# Designing a minibinder against a metal ion binding protein from Didymella rabiei

A leucine on an accessible strand marked this site, offering both its backbone for strand pairing and its side chain for packing. It belonged to a metal ion binding protein from the fungus Didymella rabiei, and the starting design was a 64-residue minibinder.

Target sequence: MDDMDSLSETEIGELRAADNQYVLLLIDVHTHMFSEFLMYRGSQMVGRKDMRGRLHDAVKHHTDKLDPSVSATCRVVVRGYYDIEALAEPMRDRVPRFAATLSAMDPYFDFTYVLGEAAVEQKIVDLYSAVTKDENCKHILLAA

Starting binder: MPEVTVTPLDEDGEIWEVKARLPDKNGEEREFVSFVFGTPEEIKKRRRFKVLADGKIREVEYPN

The two are predicted to dock like this:
Amino acid sequence: MDDMDSLSETEIGELRAADNQYVLLLIDVHTHMFSEFLMYRGSQMVGRKDMRGRLHDAVKHHTDKLDPSVSATCRVVVRGYYDIEALAEPMRDRVPRFAATLSAMDPYFDFTYVLGEAAVEQKIVDLYSAVTKDENCKHILLAA
Amino acid sequence: MPEVTVTPLDEDGEIWEVKARLPDKNGEEREFVSFVFGTPEEIKKRRRFKVLADGKIREVEYPN
Repeated sequence: MDDMDSLSETEIGELRAADNQYVLLLIDVHTHMFSEFLMYRGSQMVGRKDMRGRLHDAVKHHTDKLDPSVSATCRVVVRGYYDIEALAEPMRDRVPRFAATLSAMDPYFDFTYVLGEAAVEQKIVDLYSAVTKDENCKHILLAA
Repeated sequence: MPEVTVTPLDEDGEIWEVKARLPDKNGEEREFVSFVFGTPEEIKKRRRFKVLADGKIREVEYPN
């Protein structure tokens, strides 16, 4: 018989830790996404969310609609991949700078280069396969 | 005839939801969803989209 009517601070912490659900967004950066978002970064429009906030809200809106069982505090984890040698000017300088800025602003966002055109999609597929085993990962989404 | 729908996810219409109905690995029709980024004009020109289905990236064509 468990003692469900008496919870310690440790048990409360464990219940809060069980809310470590996340949704994983996998981004193939070689879409034209960054050229448009990079231009918006320079606009300095008052009241507009940056790309990080827009991605977070879009993912949360989608997953809340799709799966109401996902925790309201569910985290959005973003992993972006690009082949730096496949980038053309001016993006060869801009994408790494943007990726570094995003990664510094949010611990759940990380952008990583790979080498080779096929390596971006292979990295995405490999991470998908590894993460589907994690109960805390509720959904895996692709942006490409 | 595969059905592909593309709808905006944010107020500014720059993040889009792609839904594609495809047979899964067992041959059953399933709905697979991905995101795509772009302005409405860029999305209107785009004919091919990618979705993550059964651990694979599948390319689908948006009907004209």

All structures and outcomes here were computed with a structural model, so they are likely but unverified by measurement. Each variant was made from, and compared with, the template, meaning the best binder so far.

## The strand pairing and the acidic loop

At the start, the binder's third strand paired with target Leu142 and Ala144, while an acidic binder loop faced target Arg54.

The first variant changed glycine 13 to lysine, valine 33 to alanine and leucine 52 to isoleucine. Gly13 had no steady partner, Val33 rested against target His62, and Leu52 lay on target Tyr128 and Leu142. With these changes adopted, the target was predicted to be held more tightly, and this became the template. Ile52 kept both partners, Ala33 only grazed His62 and Lys13 stayed free. Binder Asp12 and Glu14 gained salt bridges to target Arg41, so the benefit may have been indirect.

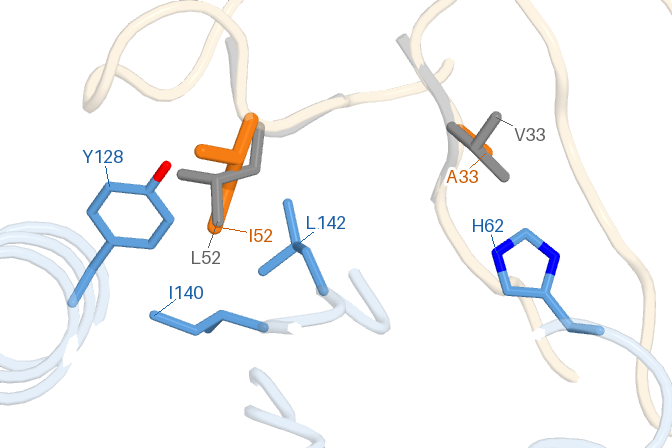
Leucine 52 to isoleucine and valine 33 to alanine near target His62, Tyr128 and Leu142, with old side chains gray, new ones orange and target residues blue. Throughout, dashed lines are the polar contacts of just the one model drawn; a bond that most other predictions lack is treated as absent in the text.

Next came aspartate 10 to asparagine, glutamate 14 to arginine and arginine 46 to serine, all in loops. Asp10 brushed target Arg54, Glu14 paired with target Arg41 and Arg54, and Arg46 hydrogen bonded to target His32 and the Ala144 backbone. Predicted binding was far lower. None of the replacements held a steady contact. Placing a positive charge beside two target arginines probably contributed, as may the lost hydrogen bonds.

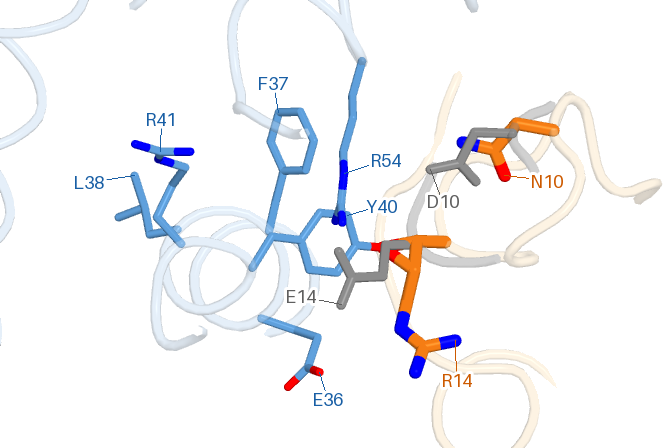
Glutamate 14 to arginine and aspartate 10 to asparagine near target Arg41 and Arg54.

## The hydrophobic center and its flanks

Another variant combined phenylalanine 35 to tyrosine, arginine 46 to leucine and isoleucine 52 to aspartate. Phe35 made the strand pairing and sat among target Leu25, Ala58, Val59, His62, Leu141 and Ala143. Arg46 held target His32 and Ala144, and Ile52 covered target Tyr128 and Leu142. The changes badly hurt predicted binding. The model could not place the binder reliably, so contacts gave no explanation, though burying an aspartate is usually costly.

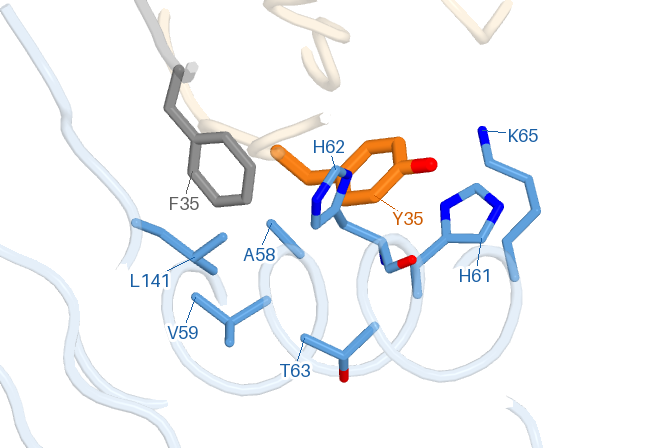
Phenylalanine 35 to tyrosine, laid onto the template's pose, near target Ala58, Val59 and His62.

Leucine 9 to tyrosine was paired with isoleucine 57 to glutamate. Leu9 lay against target Ala58 and His61, and Ile57, on the fifth strand, against target Glu121, Val125 and Leu142. This mutant was expected to bind far less avidly than the template. No dependable complex emerged, possibly because the new glutamate faced both nonpolar side chains and another acid.

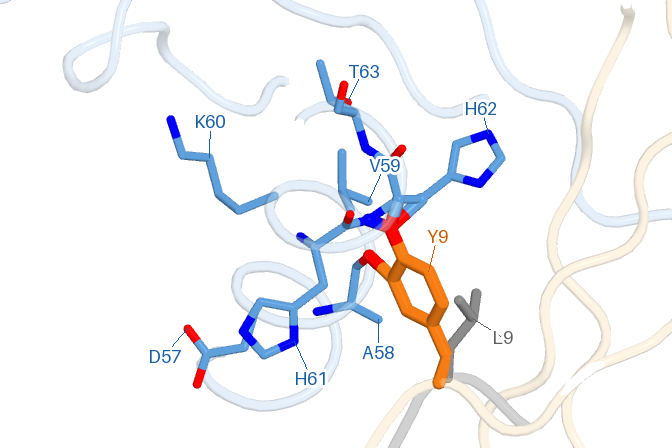
Leucine 9 to tyrosine near target Ala58 and His61.

Then came glutamate 14 to aspartate, serine 34 to tryptophan and phenylalanine 37 to leucine. Glu14 bridged target Arg41 and Arg54, Ser34 touched target Leu142, and binder Phe37 filled a pocket including target Ile27, Met33, Leu38 and Leu55. According to the model, the set likely diminished binding greatly. The binder's position became uncertain. Tryptophan may have crowded the paired strands, while the two shorter side chains may have lacked reach.

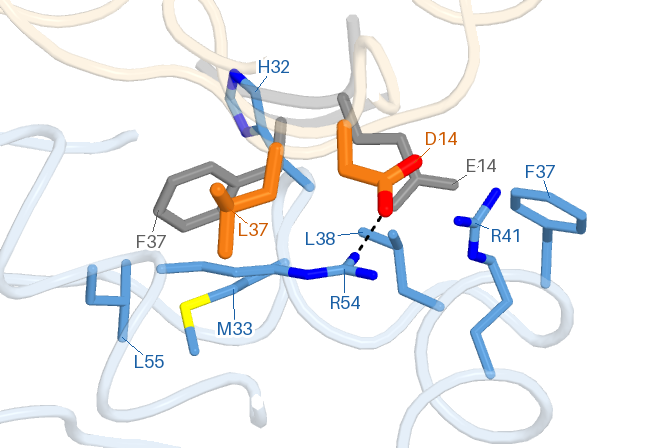
Phenylalanine 37 to leucine and glutamate 14 to aspartate near target Met33, Arg41, Arg54 and Leu55.

Serine 34 to alanine and phenylalanine 35 to leucine altered neighbors on the third strand, one touching target Leu142 and the other in the pocket around target Leu25 and Val59. Together they produced tighter predicted binding and were carried forward. Ala34 skimmed Leu142, while Leu35 kept only the Leu25 contact and the backbone bond to Leu142. Fewer contacts did not explain a gain, although a smaller side chain at 35 might have fitted with less strain.

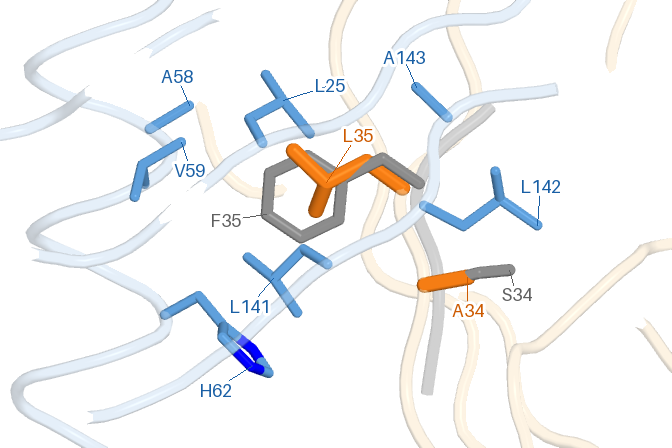
Phenylalanine 35 to leucine and serine 34 to alanine near target Leu25, Val59 and Leu142.

## The polar rim

The next changes were aspartate 12 to isoleucine, glutamate 14 to tyrosine and lysine 50 to arginine. Both acids paired with target Arg54, Glu14 also reached target Arg41, and Lys50 paired with target Glu121. With this set, the target was expected to be held far more weakly. Arg50 added a salt bridge to target Asp28, but positions 12 and 14 lost theirs, which plausibly outweighed it.

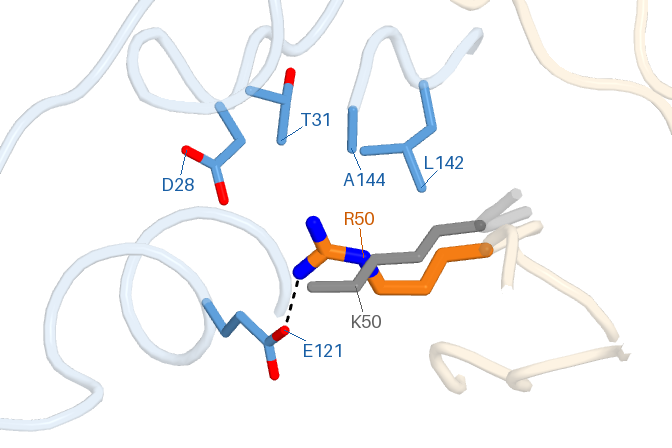
Lysine 50 to arginine near target Asp28, Glu121 and Ala144.

Glutamate 17 to histidine came with arginine 46 to isoleucine. Glu17, on the second strand, hydrogen bonded to target His62 and paired with target Lys65, while Arg46 touched target Met33 and bonded to the target's Ala144 backbone. Computed binding was lower. His17 merely leaned on His62, and Ile46 on target His32. Packing apparently could not replace the lost polar bonds, though the two changes were not separated.

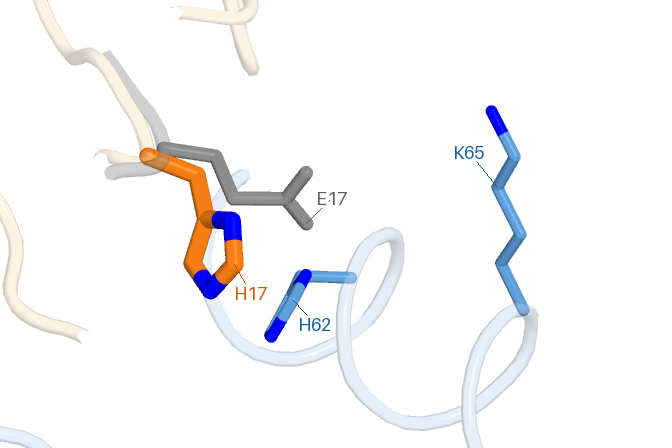
Glutamate 17 to histidine near target His62 and Lys65.

## The sheet face and its pockets

Leucine 9 to phenylalanine, alanine 34 to isoleucine and isoleucine 52 to tryptophan were tried together. Leu9 touched target Ala58, His61 and His62, Ala34 grazed target Leu142, and Ile52 met target Tyr128 and Leu142. These changes severely hurt modelled binding. No reliable arrangement was found. Since all three side chains grew, crowding was a reasonable guess.

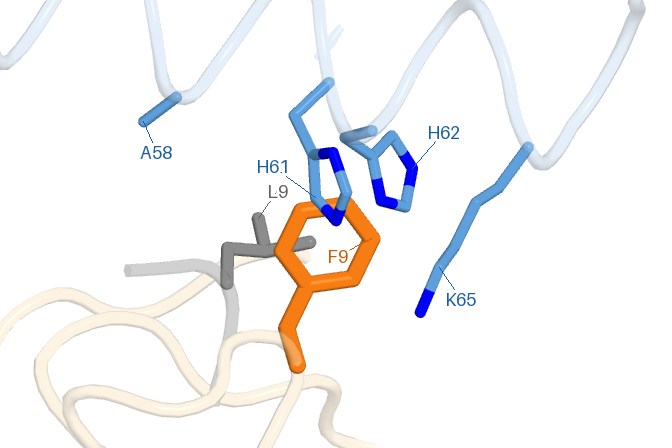
Leucine 9 to phenylalanine near target Ala58, His61 and His62.

Leucine 35 to isoleucine and isoleucine 52 to leucine followed, at positions contacting target Leu25 and the target's Tyr128 and Leu142, respectively. The mutant was expected to bind about as well as the template, which was retained. Ile35 added contacts with target Leu141 and Ala143, and Leu52 kept the same partners. Both sites seemed to tolerate either branching pattern.

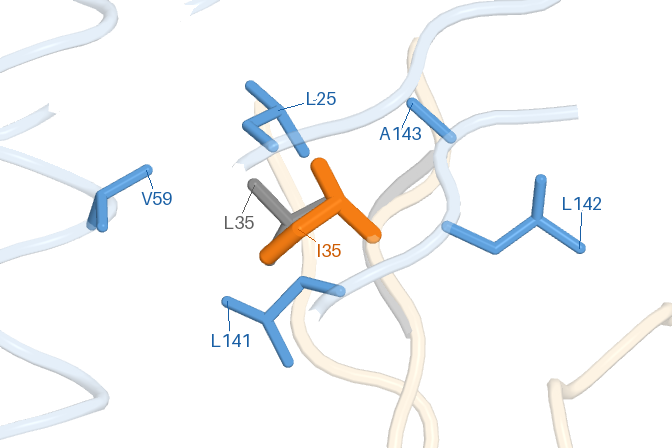
Leucine 35 to isoleucine near target Leu25, Leu141 and Ala143.

Another pair was leucine 35 to methionine and phenylalanine 37 to tyrosine. Leu35 touched target Leu25, and binder Phe37 nestled among target Met33, Phe34, Leu55 and Ala143. By the model's account, the pair likely diminished binding. Met35 reached more of its pocket, but Tyr37 touched only Met33 and the target's own Phe37. The hydroxyl may have kept the ring from settling against nonpolar Leu55.

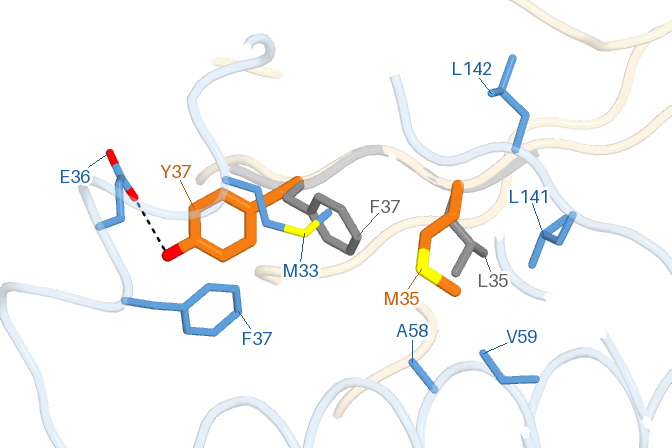
Leucine 35 to methionine and phenylalanine 37 to tyrosine near target Met33, Phe37, Val59 and Leu141.

Alanine 33 to glycine, phenylalanine 37 to leucine and glutamate 42 to glutamine came next. Ala33 brushed target His62 and Leu141, binder Phe37 occupied the same pocket, and helical Glu42 sat near the like charge of target Glu36. Compared with the template, they produced looser predicted binding. Gln42 met target Met33, while Leu37 kept target Phe34 and Leu55 but lost Met33 and Ala143. A less filled pocket, or a strand loosened by glycine, could have outweighed any relief of repulsion.

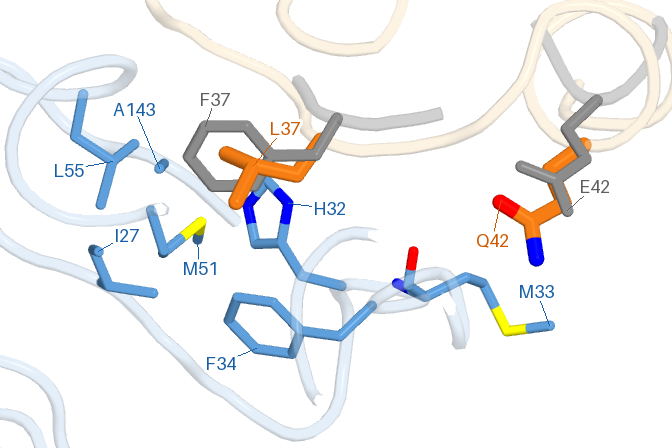
Phenylalanine 37 to leucine and glutamate 42 to glutamine near target Met33, Phe34 and Leu55.

Glutamate 17 to tryptophan was combined with alanine 33 to serine and isoleucine 57 to threonine. Glu17 engaged target His62 and Lys65, Ala33 lay just within reach of His62, and Ile57 covered target Glu121, Ile124, Val125 and Leu142. With these in place, the predicted hold on the target was far weaker. The complex was too uncertain to read, but losing a salt bridge and making a nonpolar contact more polar were both plausible causes.

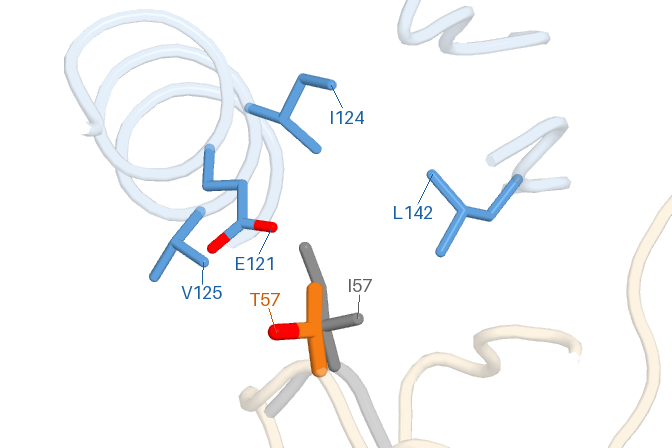
Isoleucine 57 to threonine near target Glu121, Ile124, Val125 and Leu142.

The following variant carried phenylalanine 37 to methionine, threonine 39 to glutamine and valine 51 to arginine. Binder Phe37 sat in its pocket, Thr39 had no steady partner, and Val51 grazed target Leu142. Modelled binding was lower. Gln39 reached target Phe37, but Met37 kept only target Met33 and Leu55, and binder Ile52 and Ile57 both came off Leu142. Poorer packing in both areas probably contributed.

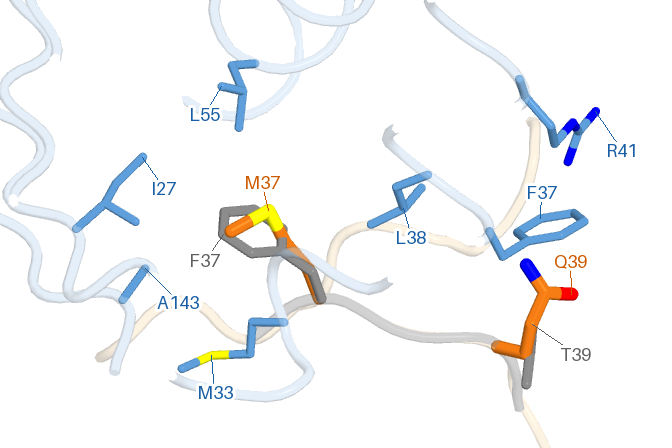
Phenylalanine 37 to methionine and threonine 39 to glutamine near target Met33, Phe37 and Leu55.

## Edge charges and the neighboring strands

Aspartate 12 to glutamine, lysine 19 to isoleucine and glutamate 29 to isoleucine each removed a charge. Asp12 paired with target Arg54, Lys19 sat near target Lys65, and Glu29 had no steady partner. The changes helped predicted binding and entered the template. Gln12 only brushed Arg54, and neither isoleucine made a lasting contact. Relief of repulsion between the lysines was a plausible reason, though it was never isolated.

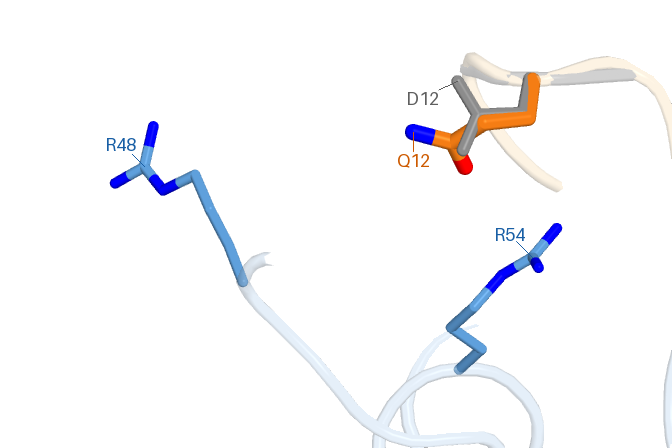
Aspartate 12 to glutamine near target Arg48 and Arg54.

Leucine 35 to tryptophan was tried with valine 51 to isoleucine and isoleucine 57 to arginine. Leu35 touched target Leu25, Val51 skimmed target Leu142, and Ile57 lay on target Glu121, Val125 and Leu142. This mutant was predicted to bind far less avidly than the template. It could not be placed with confidence. Tryptophan may have overfilled its pocket, and arginine may have suited a largely nonpolar patch poorly.

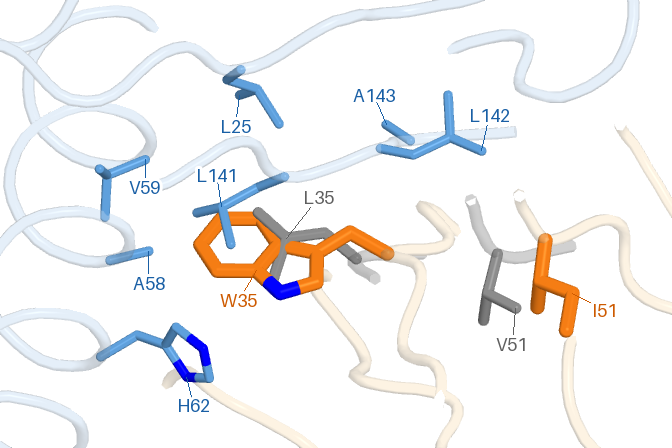
Leucine 35 to tryptophan and valine 51 to isoleucine near target Leu25, Val59 and Leu142.

Glutamine 12 to aspartate and isoleucine 52 to leucine restored two starting residues. Gln12 grazed target Arg54, and Ile52 rested on target Tyr128 and Leu142. The model suggested essentially no effect on binding, so the template stayed. Asp12 regained its salt bridge, as did binder Glu14 with target Arg41, and Leu52 packed as before. This hinted that the earlier gain came from position 19 or 29.

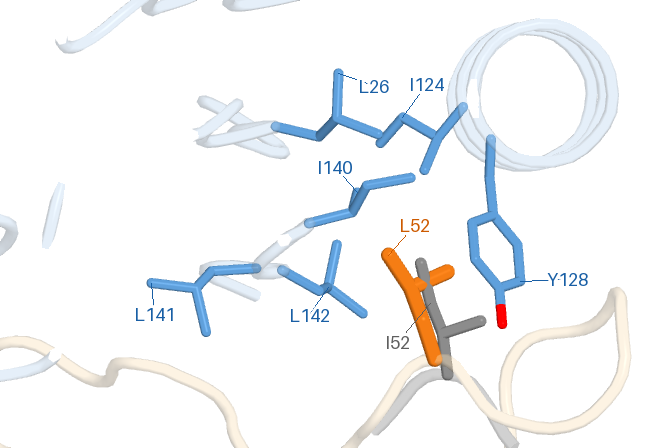
Isoleucine 52 to leucine near target Tyr128 and Leu142.

## The whole interface

The best design carried Gln12, Lys13, Ile19, Ile29, Ala33, Ala34, Leu35 and Ile52. It was predicted to bind far better than the start, with a confidently modelled interface.

Final binder: MPEVTVTPLDEQKEIWEVIARLPDKNGEIREFAALVFGTPEEIKKRRRFKVIADGKIREVEYPN

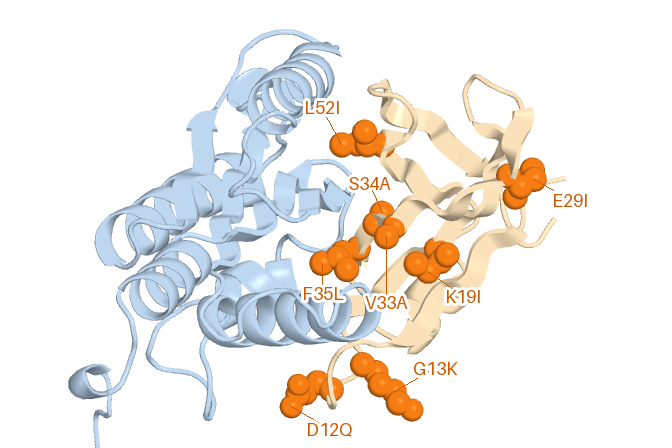
The final complex, with the target pale blue, the binder pale orange and side chains that differ from the start as orange spheres.

The predictions favored a binder strand paired with target Leu142, with leucine or isoleucine at binder position 35 and phenylalanine at 37 reaching target Leu55. Alongside, they favored isoleucine or leucine at 52 against target Tyr128, isoleucine at 57 against target Val125, leucine at 9, and alanines at 33 and 34. On the rim, the best designs kept binder Glu14 for target Arg54, Glu17 for target His62 and Lys65, Arg46 for the target's Ala144 backbone, and Lys50 for target Glu121. An acid at 12 appeared optional.

The predictions disfavored variants with charged or polar residues at 52 or 57, tryptophan at 34, 35 or 52, aromatic rings at 9, or any tested replacement of binder Glu14, Glu17, Phe37 or Arg46. Because changes always came in groups, these preferences were inferred from combinations, and none was established for a single residue.